The target was an archaeal PRC-barrel domain-containing protein.

Target sequence: MASFSSEIIGRDVVDLEGAMFGVVTDLRLTPTTGVLTHVLVQHTPEIDPERLPWSTRNGIVEVPVSEVDRIANFVHLRR

Starting binder sequence: QEIDLKEFNFEELRKMVREMAEERGVSEEIMEEALDKFQKDLKKKGEITIATMYRIAEKILKALLAQ

Predicted starting complex, target first:
Amino acid sequence: MASFSSEIIGRDVVDLEGAMFGVVTDLRLTPTTGVLTHVLVQHTPEIDPERLPWSTRNGIVEVPVSEVDRIANFVHLRR
Amino acid sequence: QEIDLKEFNFEELRKMVREMAEERGVSEEIMEEALDKFQKDLKKKGEITIATMYRIAEKILKALLAQ
């Protein structure tokens, strides 16, 4: 059985309009509960990280899980 | 088929460590010790990433196999 993280890491991320946002590189969680807090996304070169409402470090955007609309073939952002 | 991020929990973390141990062919005793040490180490951390979780689990398994 594939792990939960292996189902998500590497998945393409699209914004509300379906435009390519980036690729999931990691997940952040609270270790005592296992509750996920953020999806870490390597954004595409076309994205200006300074215009995002979320923190970016070294090209990795820290997307709060509250901003994820749903995960299907893509990770769909709420905005 | 959709994935619900809110359903991820501590049991999923334990499953990930168990899979790592099984890939290495460790005994059930070593696997149980690794899970225990993993849980104790995680209680000392704030937020972590999955990459960090795997690094911690790998260190534990490596140390136990070196005994």

All structures and binding changes were computed predictions, not laboratory measurements.

The first variant carried Met31 to Phe, Lys44 to Asn and Glu58 to Ile, and was predicted to outperform the starting binder. None of these positions held a steady target contact before or after, so the benefit was presumably indirect. Binder Glu12 gained packing and a backbone hydrogen bond at target Phe4, and binder Phe8 traded target Leu36 for Leu29, while binder Phe10 and Leu13 lost contacts. This variant became the template, the design on which further swaps were made.

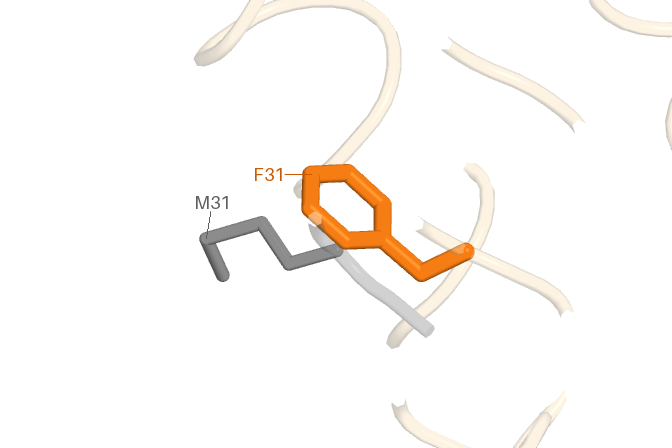
Met31 to Phe, with no target residue near enough to draw; close-ups show old side chains in gray, new ones in orange and target residues in blue. In every panel, a dashed line is a polar contact in that particular model; the discussion ignores those that don't recur across predictions.

Edited by Lys15 to Tyr, Leu42 to Glu, Ile50 to Val and Ala51 to Lys, the binder was expected to bind far less strongly. Val50 kept isoleucine's contacts and Lys51 reached the backbone of target Thr25, but the pose shifted and binder Glu12 lost its hydrogen bond. Placing charged Glu42 against nonpolar target Pro31 may also have hurt. The template stood.

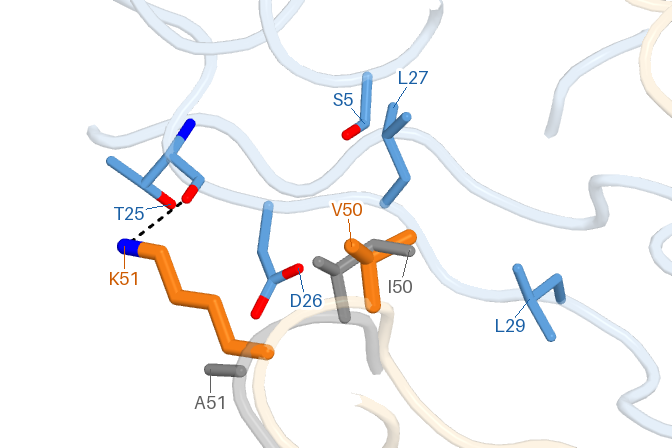
Ile50 to Val and Ala51 to Lys, with target Thr25, Asp26 and Leu27.

Glu2 to Ala, Glu12 to Val, Lys43 to Gly and Ile48 to Leu seemed to leave predicted affinity far lower, and were dropped. Leu48 preserved the contacts with target Leu29 and Pro31. A likelier culprit was Val12, which only grazed target Phe4 and whose side chain could not replace glutamate's hydrogen bond.

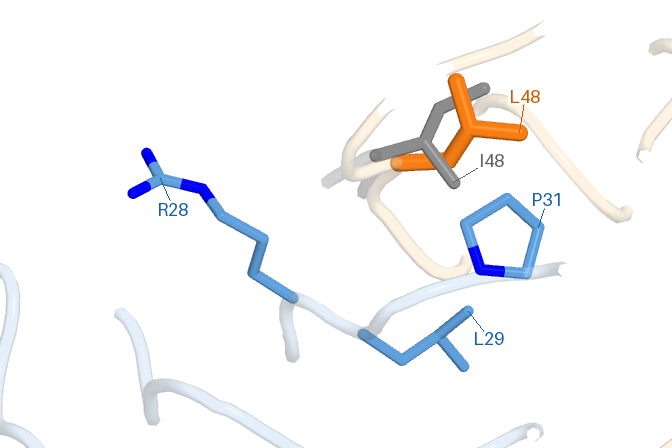
Ile48 to Leu, with target Arg28, Leu29 and Pro31.

When the binder took on Ile3 to Asn, Asp4 to Gly, Glu7 to Asp and Asp36 to Glu, its modelled engagement was enhanced. Ile3 had lacked a steady contact in the template, whereas Asn3 hydrogen-bonded to the backbone of target Val65 and Val68, rested against Val68 and paired its main chain with target Ile71. A small amide plausibly suited this exposed backbone, although its effect was not isolated. All four swaps entered the template.

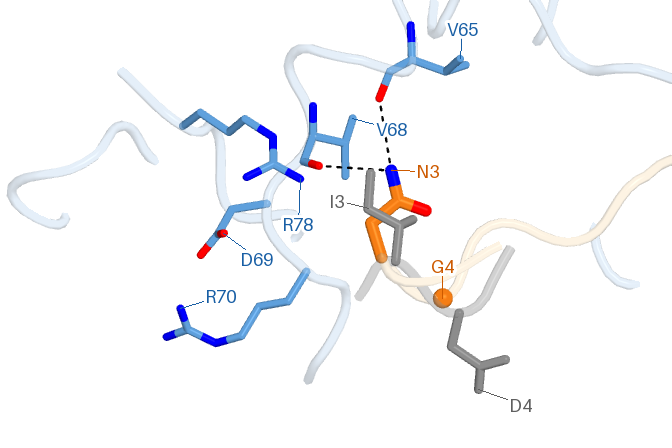
Ile3 to Asn and Asp4 to Gly, with target Val65, Val68 and Arg70.

The prediction for Lys6 to Gln, Asp7 to Ile, Lys45 to Tyr and Ile50 to Val was probably no real difference in affinity. Ile7 nestled against target Phe4, Leu27, Leu29 and Leu36, where aspartate had made only glancing contacts. However, binder Asn3 let go of target Val65 and Val68, and Val50 lost target Ser5 and Leu29. Gains and losses may have cancelled, and the template stayed.

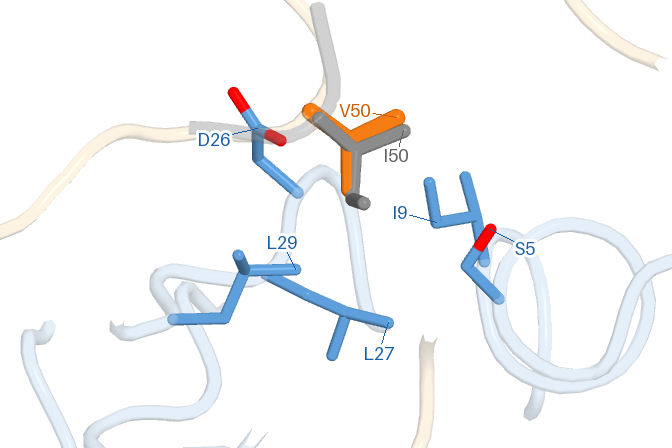
Ile50 to Val, with target Ser5, Ile9 and Leu27.

Next came a variant carrying Lys6 to Ile and Glu12 to Arg, predicted to fall far short of the template. Ile6 lost lysine's packing against target Phe4. Arg12 lay against that residue without glutamate's hydrogen bond, perhaps because arginine's side chain donates hydrogen bonds where glutamate's accepts them. Binder Asn3 also lost target Val65 and Val68. Neither swap was kept.

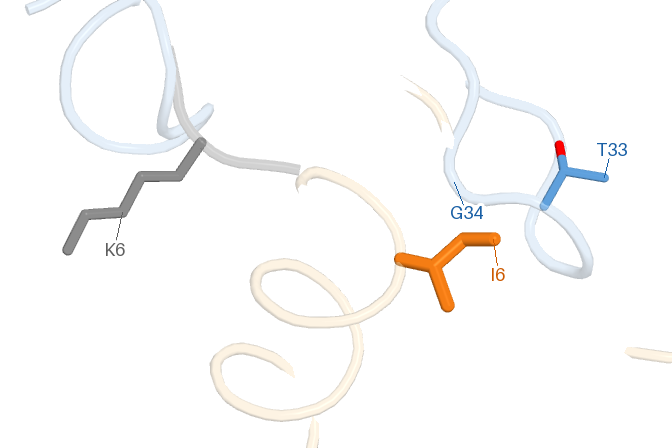
Lys6 to Ile, with target Thr33 and Gly34, the old binder laid onto the new pose.

With Asn3 to Leu, Lys6 to Leu and Ile50 to Gly, the binder was expected to bind much more weakly, and the template remained. No reliable pose emerged, leaving only the old contacts to reason from. Leucine lacked Asn3's amide, and glycine had no side chain to fill the space among target Ser5, Ile9, Leu27 and Leu29.

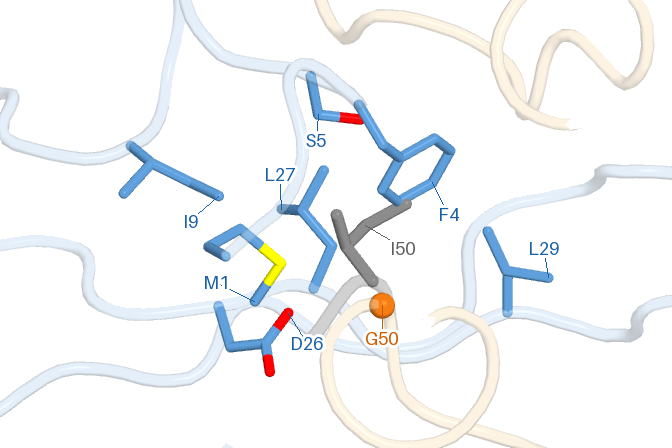
Ile50 to Gly, with target Ser5, Ile9, Leu27 and Leu29.

Lys15 to Tyr and Ile50 to Ala appeared to leave computed affinity lower, and were set aside. Ala50 kept the main-chain hydrogen bonds to target Asp26 and Leu27 but lost all of isoleucine's packing. Since binder Lys15 had only brushed the target's N-terminus, the unfilled space at position 50 was the more plausible cause.

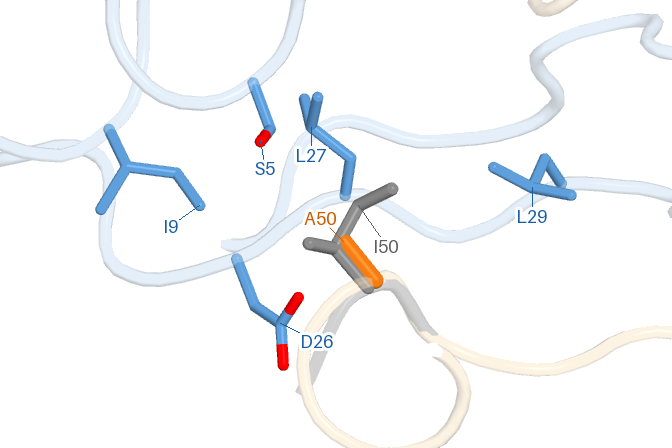
Ile50 to Ala, with target Ile9, Asp26 and Leu27.

Once the binder took on Leu5 to Met, Lys6 to Tyr and Leu42 to Ile, its predicted engagement was impaired. Leu5, on the binder's strand, had sat among target Phe4, Leu36, Val65, Val68 and Ile71. The more flexible Met5 held none of them steadily, and binder Asn3 lost contacts too. Tyr6 reached target Phe4 and Ile71, apparently without compensating. The template was unchanged.

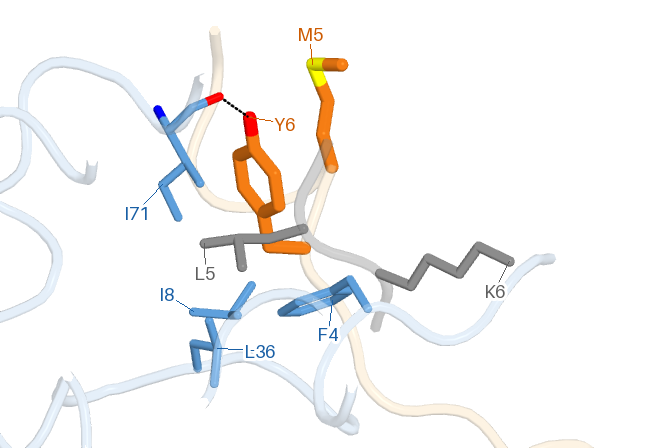
Leu5 to Met and Lys6 to Tyr, with target Phe4, Leu36 and Ile71, the old binder laid onto the new pose.

For Leu42 to Tyr, Glu47 to Ile and Tyr54 to Leu, the computed verdict was probably a large loss in affinity, so the template held. The variant could not be placed with confidence. Bulky Tyr42 may have crowded target Pro31, and Ile47 removed a negative charge beside target Arg28, but neither explanation could be checked.

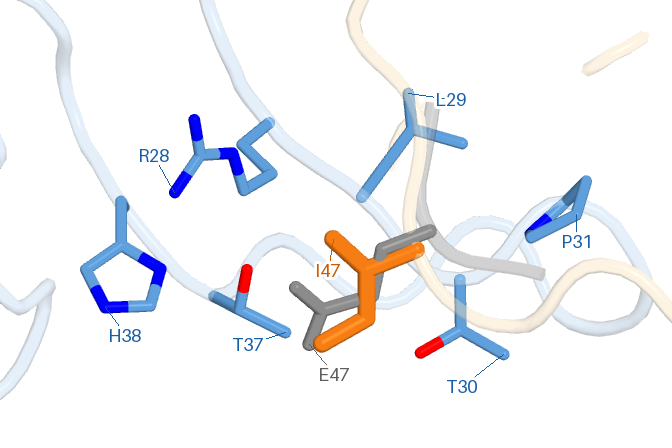
Glu47 to Ile, with target Arg28, Pro31 and Thr37.

Another variant carried Leu5 to Trp, Thr49 to Val and Ile50 to Asn, and was predicted to underperform the template by a wide margin. Its pose was also uncertain. Tryptophan may have been too large for Leu5's hydrophobic site, while Asn50 put a polar group where isoleucine had met target Ile9 and Leu27. These swaps were discarded.

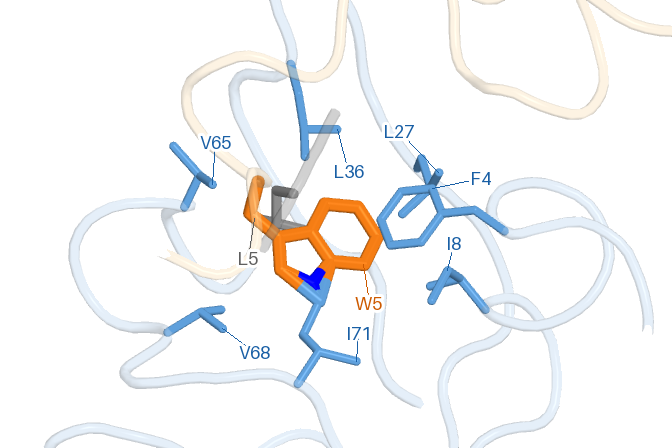
Leu5 to Trp, with target Phe4, Leu36, Val65, Val68 and Ile71.

Given Glu12 to Pro and Glu19 to Pro, the binder was expected to bind far less strongly, and neither swap survived. The hydrogen bond to target Phe4 and a light touch on target Ser3 both disappeared. Both positions lay in the binder's first helix, which proline, lacking a backbone amide hydrogen, could well have distorted.

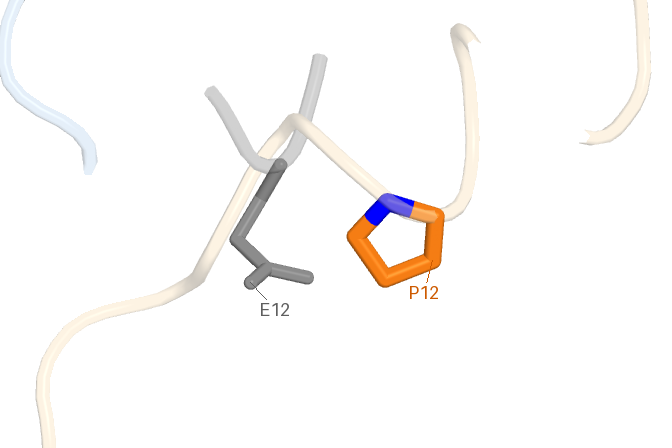
Glu12 to Pro, the old binder laid onto the new pose, with no target residue near enough to draw.

Lys45 to Tyr and Tyr54 to Glu seemed to leave predicted affinity higher, and both joined the template. The contacts did not explain why. Tyr45 skimmed target Pro31 just as lysine had, Glu54 gave up faint contacts with target Ser3 and Ser5, and some packing was lost elsewhere.

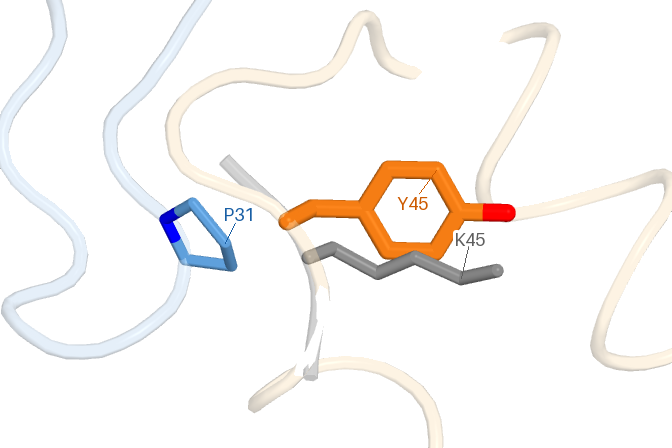
Lys45 to Tyr, with target Pro31.

When the binder took on Lys6 to Gly, Glu19 to Leu and Ile50 to Asn, its modelled engagement was severely impaired. Asn50 gained a hydrogen bond to target Ser5 but stopped packing against target Leu27, and Gly6 lost target Phe4. The new polar contact was apparently a poor trade for nonpolar packing, and the template stood.

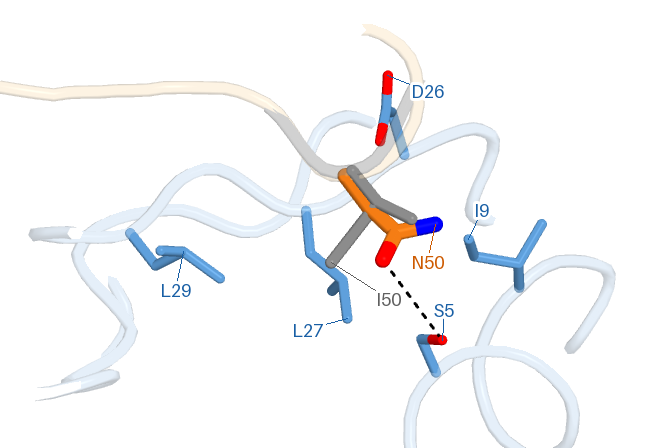
Ile50 to Asn, with target Ser5, Ile9 and Leu27.

The prediction for Asn3 to Tyr, Ala51 to Ser and Met53 to Arg was probably a steep loss in affinity, and none was retained. There was no dependable pose to inspect. Tyr3 may not have fitted where asparagine bonded to the target backbone, and Arg53 brought charge where methionine had lain against target Leu29.

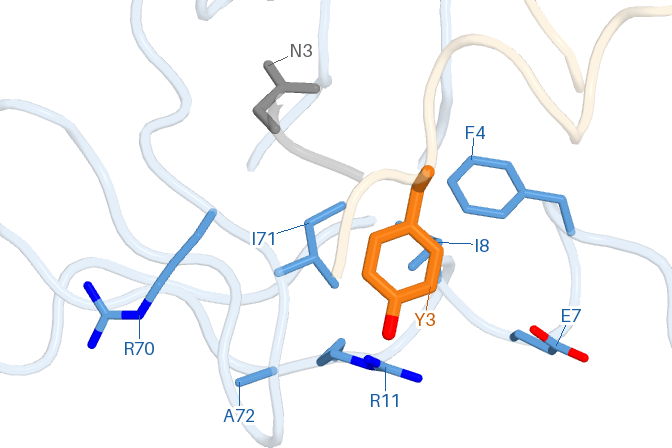
Asn3 to Tyr, with target Phe4, Arg70 and Ile71, the variant laid onto the earlier design's pose.

The variant carrying Leu13 to Tyr, Met16 to Phe and Ile50 to Val was predicted to outperform the template, and replaced it. Leu13 and Met16 had made no steady contact, whereas Tyr13 hydrogen-bonded to the backbone of target Pro31 and Phe16 brushed target Ser3 and Ser5. Val50 kept isoleucine's contacts, binder Leu5 gained target Val39, and binder Asp7 and Phe8 engaged target Leu36. Tyrosine's reach and hydroxyl may have helped, though no swap could be credited alone.

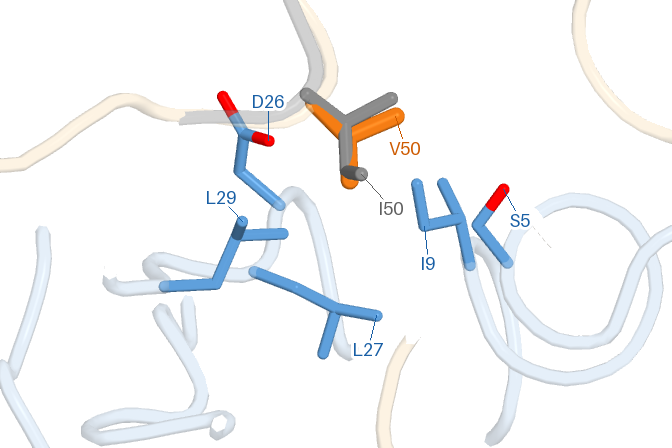
Ile50 to Val, with target Ser5, Ile9 and Leu27.

Edited by Asn3 to Tyr, Leu5 to Tyr, Tyr13 to Ile and Tyr45 to Asp, the binder was expected to bind far more weakly. Tyr3 lost all of asparagine's contacts, and Ile13 lost the hydrogen bond to target Pro31. Tyr5 kept target Phe4, Leu36 and Ile71 but not Val39, Val65 or Val68, suggesting a poorer fit than leucine. The template stayed.

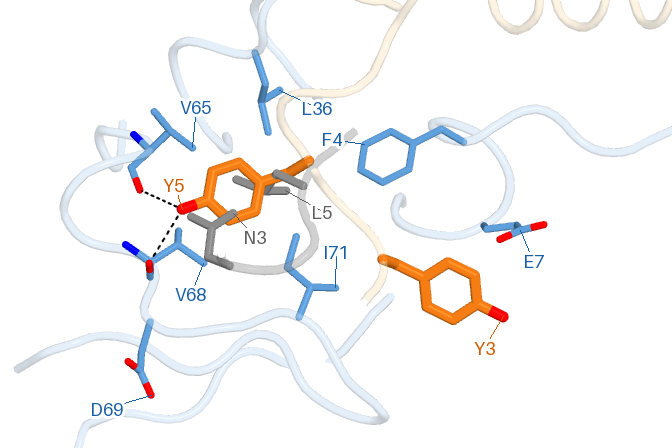
Leu5 to Tyr and Asn3 to Tyr, with target Phe4, Leu36, Val68 and Ile71.

Asn3 to Tyr, Lys15 to Asn and Leu42 to Glu appeared to leave computed affinity far lower, and were rejected. No trustworthy pose resulted. Possible causes included losing Asn3's hydrogen bonds, shortening the side chain that met target Met1 and Ser3, and placing charge against target Pro31.

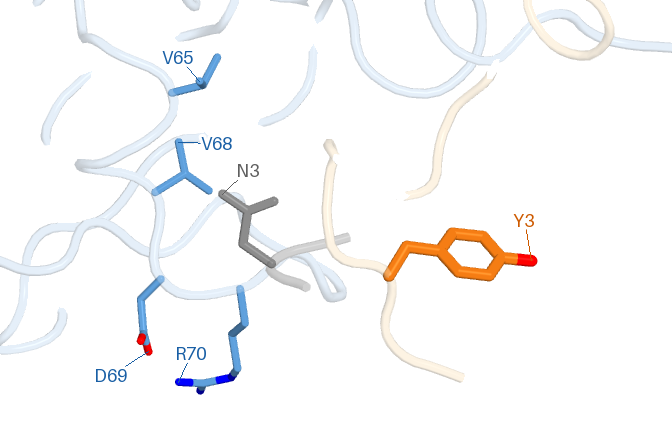
Asn3 to Tyr, with target Val65, Val68 and Arg70, the variant laid onto the earlier design's pose.

The best design overall was the template that had gained Tyr13, Phe16 and Val50, on top of Phe31, Asn44, Ile58, Asn3, Gly4, Asp7, Glu36, Tyr45 and Glu54. It was predicted to bind far better than the starting binder, with a confidently modelled interface.

Final binder sequence: QENGLKDFNFEEYRKFVREMAEERGVSEEIFEEALEKFQKDLKNYGEITVATMERIAIKILKALLAQ

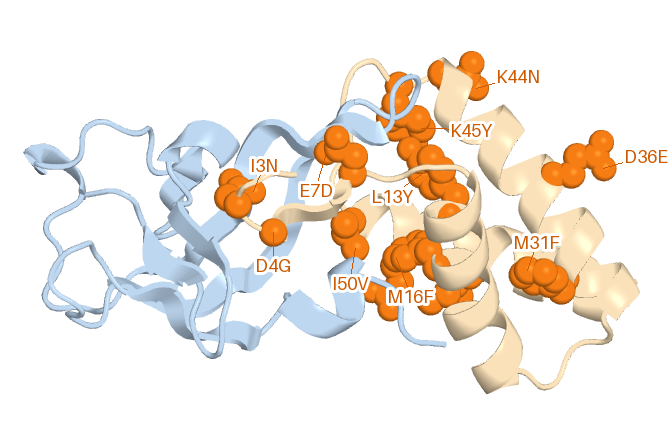
The final complex, with the target pale blue, the binder pale orange and side chains that differ from the start as orange spheres.

Because swaps always came in groups, the preferences of single positions remained inferences. The predictions favored two aliphatic anchors on the binder: leucine at position 5, in the hydrophobic patch around target Phe4, Leu36 and Val68, and isoleucine or valine at position 50, against target Ile9 and Leu27. Main-chain hydrogen bonds from binder positions 48, 50 and 51 held the target strand from Asp26 to Leu29, while nonpolar binder Phe8, Leu42 and Met53 covered target Leu29 and Pro31.

Around these anchors, the predictions favored binder side chains able to hydrogen-bond to the target's backbone: Asn3 to target Val65 and Val68, Glu12 to target Phe4, and Tyr13 to target Pro31. They disfavored binders with leucine or tyrosine at position 3, methionine or aromatics at 5, tiny or polar residues at 50, charge at 42 or 53, or prolines in the first helix.